Client: An exposed leucine, ringed by CDR-H2 side chains, marks the site on my target, the CBM21 domain of rabbit protein phosphatase 1 regulatory subunit 3A.

The target is: QLQVQKAMLESTEYVPGSTSMKGIIRVLNISFEKLVYVRMSLDDWQTHYDILAEYVPNSCDGETDQFSFKISLVPPYQKDGSKVEFCIRYETSVGTFWSNNNGTNYTLV

The starting antibody Fv is: VH: EVQLVQSGAEVKKPGSSVKVSCKASGYNLRFAFISWVRQAPGQGLEWMGEILASAGVEYYAQKFQGRVTITADESTSTAYMELSSLRSEDTAVYYCARRGVSDFSLLYWGQGTLVTVSS VL: NFMLTQPHSVSESPGKTVTISCTRSSGSIANYGAQWYQQRPGSAPTTVIYRNSNRPSGVPDRFSGSIDSSSNSASLTISGLKTEDEADYYCQSYGSGDNRLVFGGGTKLTVL

Co-folded model of the target and the binder:
Amino acid sequence: QLQVQKAMLESTEYVPGSTSMKGIIRVLNISFEKLVYVRMSLDDWQTHYDILAEYVPNSCDGETDQFSFKISLVPPYQKDGSKVEFCIRYETSVGTFWSNNNGTNYTLV
Amino acid sequence: EVQLVQSGAEVKKPGSSVKVSCKASGYNLRFAFISWVRQAPGQGLEWMGEILASAGVEYYAQKFQGRVTITADESTSTAYMELSSLRSEDTAVYYCARRGVSDFSLLYWGQGTLVTVSS
Amino acid sequence: NFMLTQPHSVSESPGKTVTISCTRSSGSIANYGAQWYQQRPGSAPTTVIYRNSNRPSGVPDRFSGSIDSSSNSASLTISGLKTEDEADYYCQSYGSGDNRLVFGGGTKLTVL
Repeated sequence: QLQVQKAMLESTEYVPGSTSMKGIIRVLNISFEKLVYVRMSLDDWQTHYDILAEYVPNSCDGETDQFSFKISLVPPYQKDGSKVEFCIRYETSVGTFWSNNNGTNYTLV
Repeated sequence: EVQLVQSGAEVKKPGSSVKVSCKASGYNLRFAFISWVRQAPGQGLEWMGEILASAGVEYYAQKFQGRVTITADESTSTAYMELSSLRSEDTAVYYCARRGVSDFSLLYWGQGTLVTVSS
Repeated sequence: NFMLTQPHSVSESPGKTVTISCTRSSGSIANYGAQWYQQRPGSAPTTVIYRNSNRPSGVPDRFSGSIDSSSNSASLTISGLKTEDEADYYCQSYGSGDNRLVFGGGTKLTVL
């Protein structure tokens, strides 16, 4: 939950006919200084890379902020049934927090 | 208190390059973009680009792509803007300014660096 | 890509109120946000309004910002004008394209 992990995946959106997926992350507003990343792997975590999420304008409700990200699903590396796993890295001046799906990574198939 | 201190004025010849520095004090570059904005004499403000050093992310205004390079060194809390192939119309005051990741305002500005390009 | 349009100049007497407009050509200025900067001659700009209507610490409350969604514009209002308010004022907004920060052309405020 948001209070425990300090960040959570709020929604995802597939754009039909595109090679990308978009998502919205909600973070607890515990510091003015925030960095929000999606850490993802396409190969069962043999390698990974970080995608910077960007602040969604006007999203602050006093207690939380929203950040958006975009994952490019670029051929030729995607096979039928391939799995995209990711988690959220929320860095602040008071600490770094990792968010997942209740103990497992978020998954996109 | 956050301060951004820029390198001194420069006089350059056309075709050369200039590299302006911007040292942040009272602040860690990790959590904010450093933006570069220029102002030609008697003209308005023009955004050139920005860097978030901790994420390795750089953005450049369309007009300056290919001529401007923005870098940063977190260990010295210093950002740099290099403009190449200088022309007389590049004569301007160059400002660095801090933009937070969740803030679209440039709340802290450097003092400005005059770059004069003359034959 | 978008443009921000400001009047070239405005003038008003000390003690009066002036409003400087900033119209965004595309995309909601309310959603992308509007910032206002004051620049006195020979000086770096300073922020007087951010996120549409917020004042940084040290900015007098006679400076206020507002949004008119129907005209897709932002306004900077300065009440109780003082001679020290004579400056250039720039609006700025955010966009998601290559030109991530866009400034208006600036407005010269003269206090007569």

Consultant: That leucine is L52. All structures and outcomes here are computed predictions of the interface, not measurements. Numbering runs sequentially along each chain. Antibody residues carry VH or VL, and unprefixed residues are the target's.

Client: What does VH A55L + VL N31S do?

Consultant: It is predicted to strengthen binding and becomes the template. VH L55 lies against Y37 and L52 as the alanine does, but probably covers that hydrophobic patch more fully. VL 31 only grazes P57 and N58 either way, though its contribution cannot be separated.

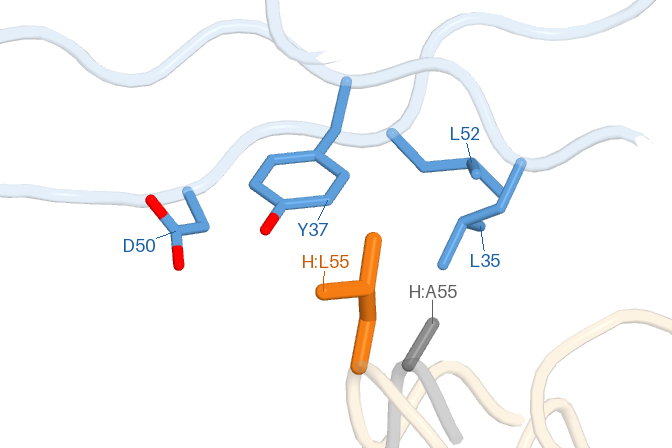
VH A55L beside L35, Y37, D50 and L52, with the old side chain gray, the new one orange and target residues blue. Throughout, dashed lines are the polar contacts of just the one model drawn; the description keeps to bonds found in a majority of the models.

Client: And VH V57F + VH F104Y?

Consultant: This pair is predicted to be harmful. VH F57 reaches beyond L52 to D50 and I51, but VH L52 loses its contact with target L52, suggesting crowding. VH Y104 gives up the phenylalanine's packing against P57 and merely brushes E54 and Y55.

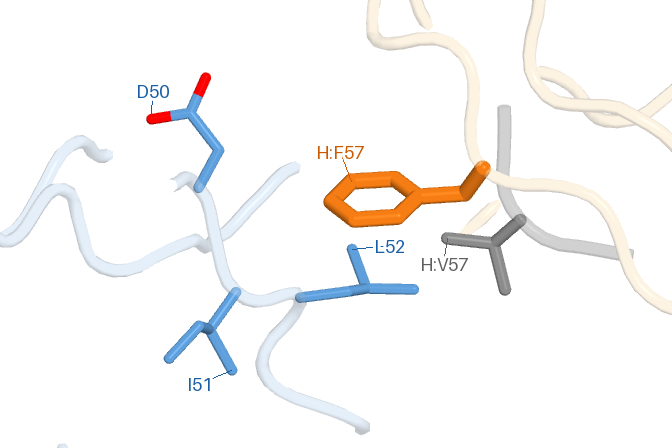
VH V57F with D50, I51 and L52.

Client: How about VH F31S + VH S102Y?

Consultant: Binding is predicted to weaken. VH F31 spreads over E33, K34, L35, E91 and T92, whereas serine offers just a hydrogen bond to E33. VH Y102 trades a hydrogen bond to the F32 backbone for packing against F32, Y55 and D65. Either loss could matter.

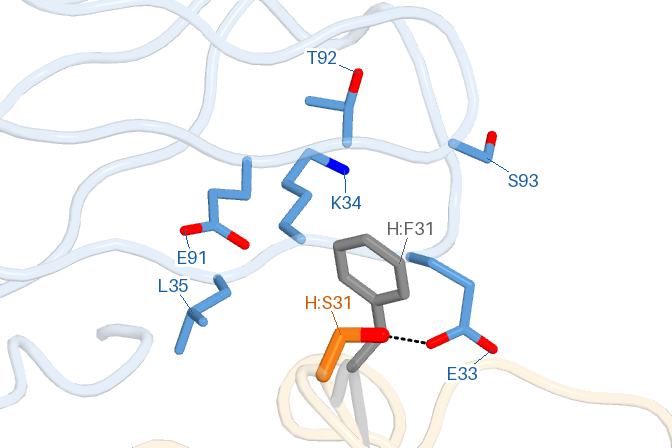
VH F31S among E33, K34, L35, E91, T92 and S93.

Client: What happens with VH L55T + VL A30G?

Consultant: It is predicted to be very harmful. In the template, VH L55 covers Y37 and L52, while VL A30 skims N58. This design cannot be placed reliably on the target, so blaming the smaller, more polar threonine is only a guess.

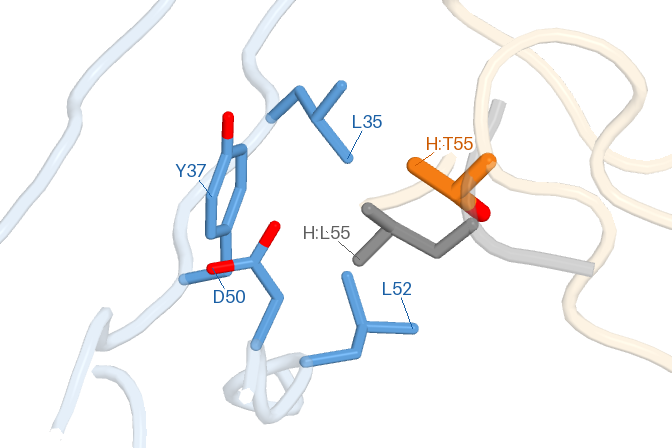
VH L55T near L35, Y37, D50 and L52.

Client: And VH L55D + VH V101T?

Consultant: These changes are predicted to weaken binding. VH D55 hydrogen-bonds to Y37 but leaves L52. VH T101, replacing a loosely placed valine, bonds to the K34 backbone and meets L35. The new bonds may not repay the cost of putting charge on a hydrophobic patch near D50.

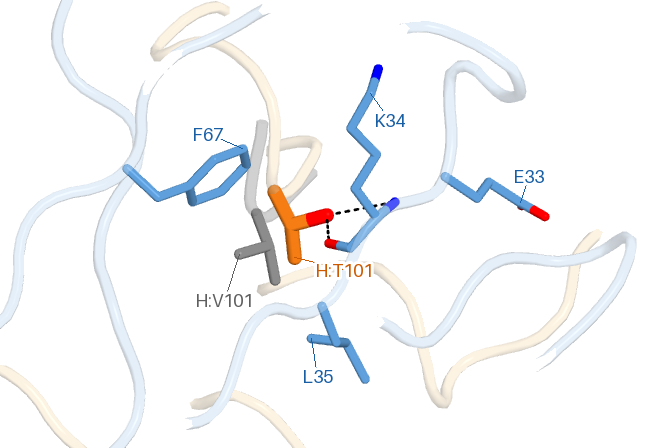
VH V101T with E33, K34, L35 and F67.

Client: What about VL A30Q + VL S31Q?

Consultant: That is predicted to be harmless, without benefit, so the template stays. Like the smaller residues they replace, both glutamines hardly reach the loop carrying P57 and N58.

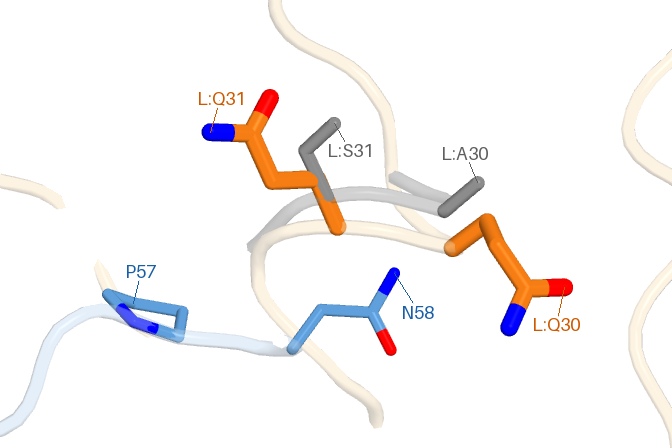
VL S31Q and VL A30Q beside P57 and N58.

Client: How does VL S31D + VL Y94Q fare?

Consultant: Weaker binding is predicted. VL D31 turns a glancing contact into a hydrogen bond with N58, but VL Q94 largely loses the tyrosine's contact with P57. Aromatic rings sit well against proline, which may explain the cost.

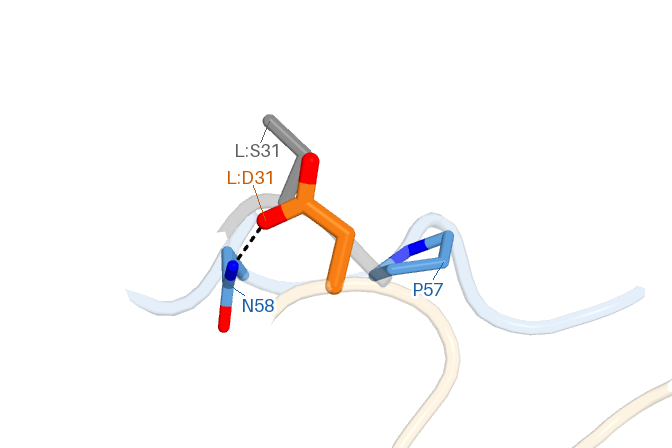
VL S31D beside P57 and N58.

Client: And VH L55F + VH S105A?

Consultant: The pair is predicted to be slightly harmful. VH F55 adds L35 and D50 to the leucine's contacts, while VH 105 has no stable contact either way. Elsewhere VH F33 loses L52 and VH S102 loses its bond to F32, so the extra bulk may shift the fit.

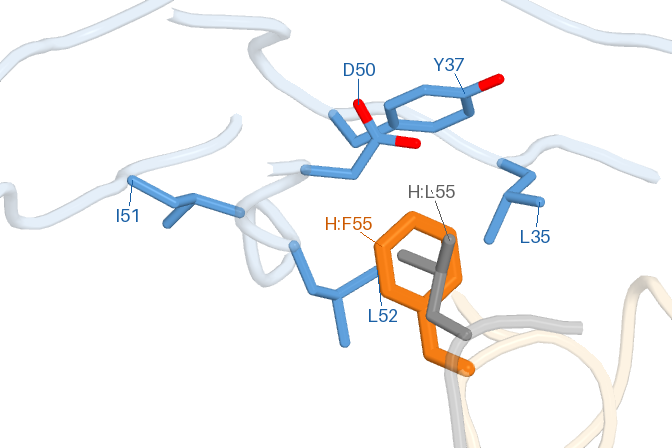
VH L55F among L35, Y37, D50, I51 and L52.

Client: What comes of VH D103V + VL Y94W?

Consultant: Predicted binding is about unchanged, and neither change is kept. VH 103 goes from brushing Y55 to resting on F32, and tryptophan covers P57 as tyrosine does. VH F104 loses P57, so gains and losses may cancel.

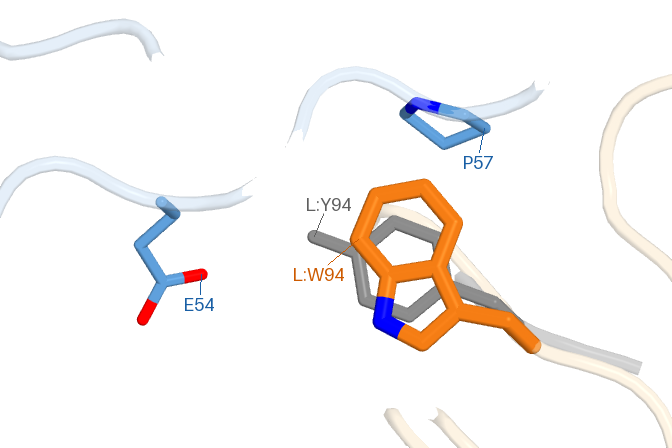
VL Y94W with E54 and P57.

Client: And VH V101L + VH D103S?

Consultant: This design is predicted to be helpful and becomes the template. Where valine only grazes K34, Y55 and F67, the longer VH L101 settles against K34 and L35. VH 103 remains marginal at Y55, making the leucine's nonpolar reach the likelier explanation, though it is not isolated.

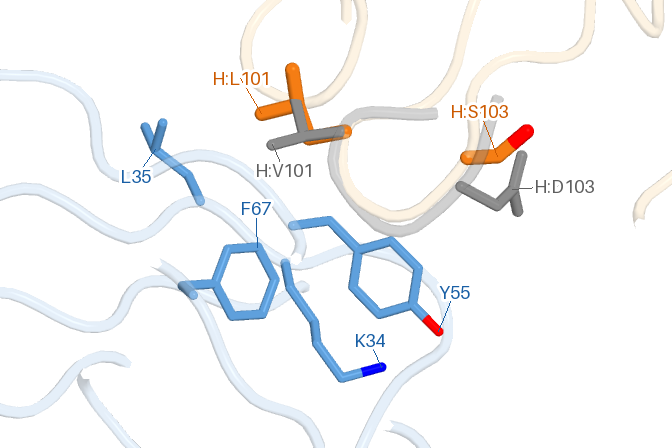
VH V101L and VH D103S with K34, L35, Y55 and F67.

Client: What about VH G100R + VH F104Y + VL A30G?

Consultant: Together they are predicted to strengthen binding, and all three enter the template. Where glycine makes no lasting contact, VH R100 lies against F32 and forms a salt bridge with E33. VH Y104 keeps P57, adds packing against Y55 and hydrogen-bonds to its backbone. VL G30 gives up a backbone bond to N58. The latter two changes also occur in earlier, poorer designs, so context seems to matter.

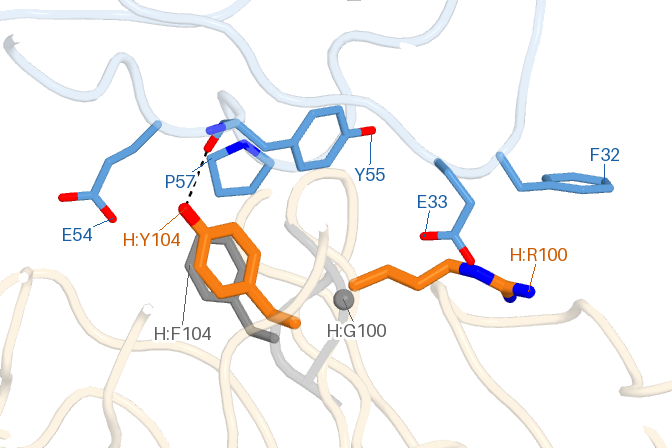
VH F104Y and VH G100R with F32, E33, E54, Y55 and P57.

Client: How does VH F33I + VH R100I compare?

Consultant: It is predicted to be harmful. VH I33 loses the phenylalanine's contact with L52. VH I100 still meets F32 but, being uncharged, cannot keep the salt bridge with E33.

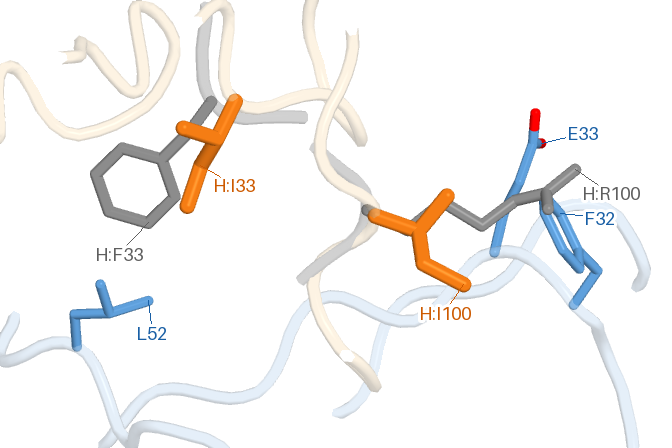
VH R100I and VH F33I with F32, E33 and L52.

Client: And VH S103D + VH Y104F + VL G30A?

Consultant: These reversions are predicted to weaken binding. VH F104 retains the packing against Y55 and P57 but, lacking the hydroxyl, loses the backbone bond. VH 103 still only skims Y55, and VL A30 regains its bond to N58. VH R100 also loses its salt bridge, so that pairing may depend on its neighbors.

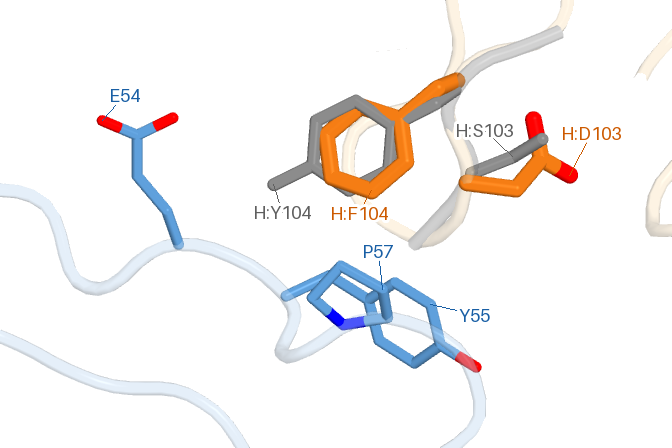
VH Y104F and VH S103D beside E54, Y55 and P57.

Client: What of VH S102H + VH Y104F + VL G30A?

Consultant: Again, binding is predicted to weaken. Histidine keeps the serine's bond to F32 and adds packing against F32, K34 and Y55, while VL A30 bonds to N58. Those gains apparently do not offset losing the Y55 backbone bond and the VH R100 salt bridge.

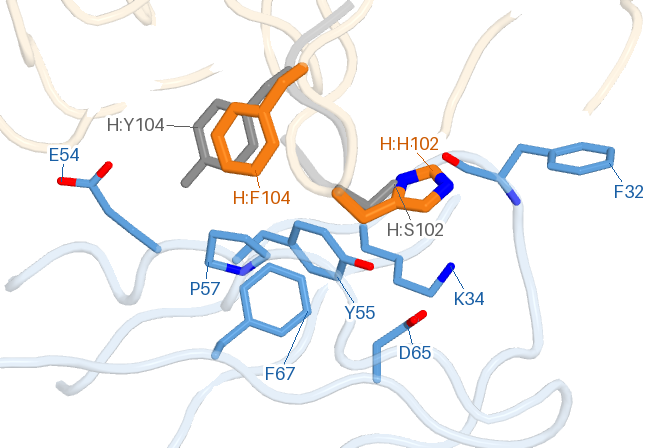
VH S102H and VH Y104F among F32, K34, Y55, P57 and D65.

Client: And VH L55V + VH L101V?

Consultant: Shortening both is predicted to be harmful. VH V55 keeps Y37 and L52 and adds L35, but VH V101 falls back to faint contact with K34 and L35. The VH R100 salt bridge disappears too. This fits a need for reach at VH 101.

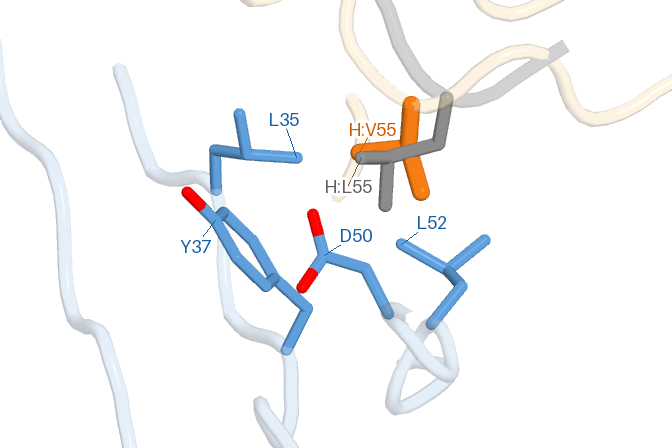
VH L55V with L35, Y37, D50 and L52.

Client: What does VH L52W + VL Y94I do?

Consultant: It is predicted to weaken binding. Tryptophan keeps target L52 and adds L35, and VL I94 still meets P57. However, VH L55 loses Y37 and L52, and VH V57 loses L52, suggesting that the large ring displaces its neighbors.

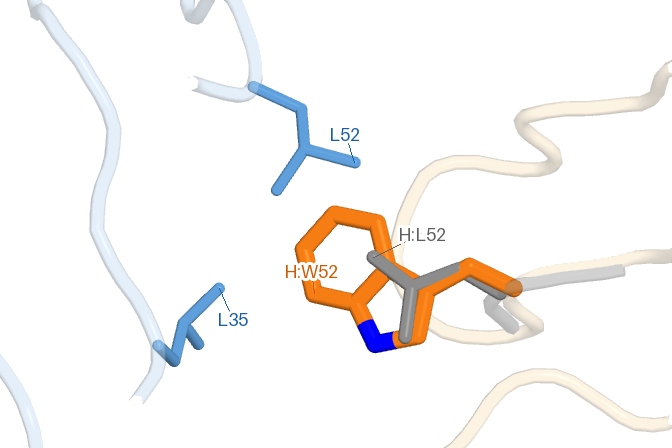
VH L52W beside target L35 and L52.

Client: How about VH S54F + VH L101M?

Consultant: The predicted effect is harmful. VH F54 lies against L35 and Y37, where serine scarcely reaches L35, and methionine adds L52 to the leucine's K34 and L35. Meanwhile VH L55 loses Y37 and VH S102 loses its F32 bond, so new contacts may be replacing better ones.

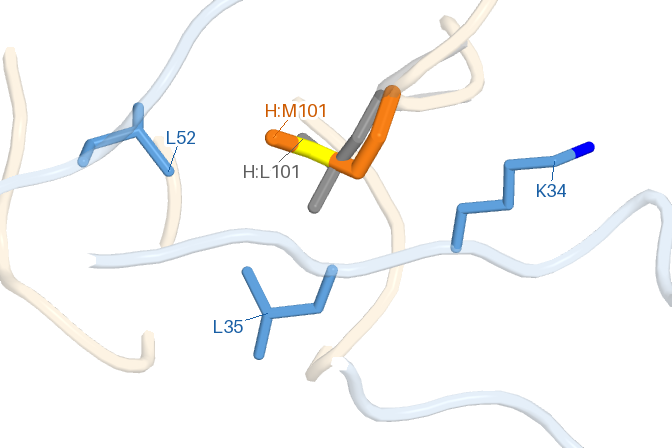
VH L101M with K34, L35 and L52.

Client: And VH S102F + VL S31N?

Consultant: This design is predicted to bind more weakly. Phenylalanine meets K34, Y55 and D65 but sacrifices the serine's bond to the F32 backbone. That is the likelier cost, since VL N31 advances from slight contact to a hydrogen bond with N58.

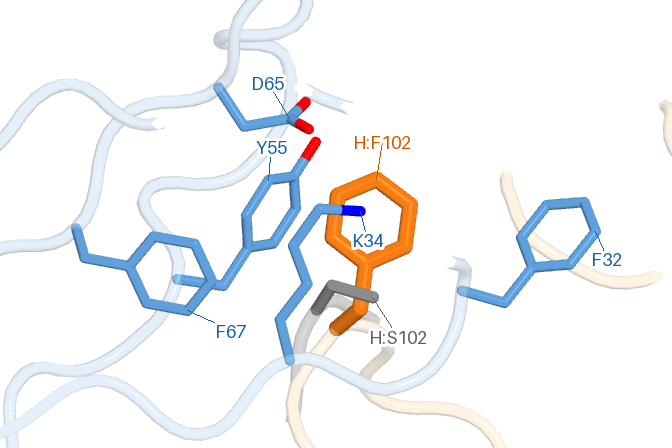
VH S102F among F32, K34, Y55, D65 and F67.

Client: What about VH L55V + VH R100V + VL G30N?

Consultant: The combination is predicted to be harmful. VH V55 keeps L52 but exchanges Y37 for D50, and VH V100 keeps F32 without the E33 salt bridge. VL 30 still just brushes N58, so the VH losses probably dominate.

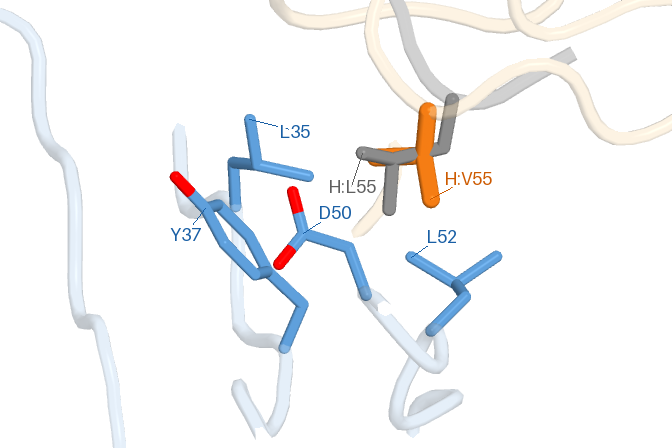
VH L55V near L35, Y37, D50 and L52.

Client: Which design comes out best overall?

Consultant: The template carrying VH A55L + VH G100R + VH V101L + VH D103S + VH F104Y + VL A30G + VL N31S. It is predicted to bind far more strongly than the start, with a confidently modelled interface.

Its sequence is: VH: EVQLVQSGAEVKKPGSSVKVSCKASGYNLRFAFISWVRQAPGQGLEWMGEILASLGVEYYAQKFQGRVTITADESTSTAYMELSSLRSEDTAVYYCARRRLSSYSLLYWGQGTLVTVSS VL: NFMLTQPHSVSESPGKTVTISCTRSSGSIGSYGAQWYQQRPGSAPTTVIYRNSNRPSGVPDRFSGSIDSSSNSASLTISGLKTEDEADYYCQSYGSGDNRLVFGGGTKLTVL

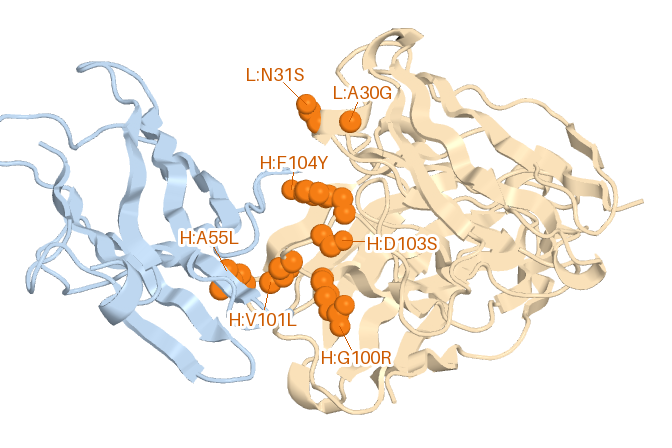
The whole final complex, with the target pale blue, the binder pale orange and side chains that differ from the start as orange spheres.

Client: So what does this target want from a binder?

Consultant: The predictions favor a fitted hydrophobic center: VH F31 over L35 and its neighbors, leucine at VH 55 against Y37 and L52, and leucine at VH 101 against K34 and L35. VH F33, VH L52 and VH V57 surround target L52, and an aromatic ring at VL 94 covers P57.

Around that center, they favor arginines facing glutamates: VH R30 with E91, VH R98 and VH R100 with E33, and VL R100 with E54. They also favor hydroxyl-bearing VH S102 and VH Y104, bonded to the backbone of F32 and Y55. VL 30 and VL 31 appear more tolerant.

Because the changes come in groups, individual preferences remain inferences. Still, the predictions argue against polar or shorter residues at VH 55, shrinking VH F31, adding large rings to CDR-H2, and trading the CDR-H3 hydrogen bonds or salt bridges for more packing.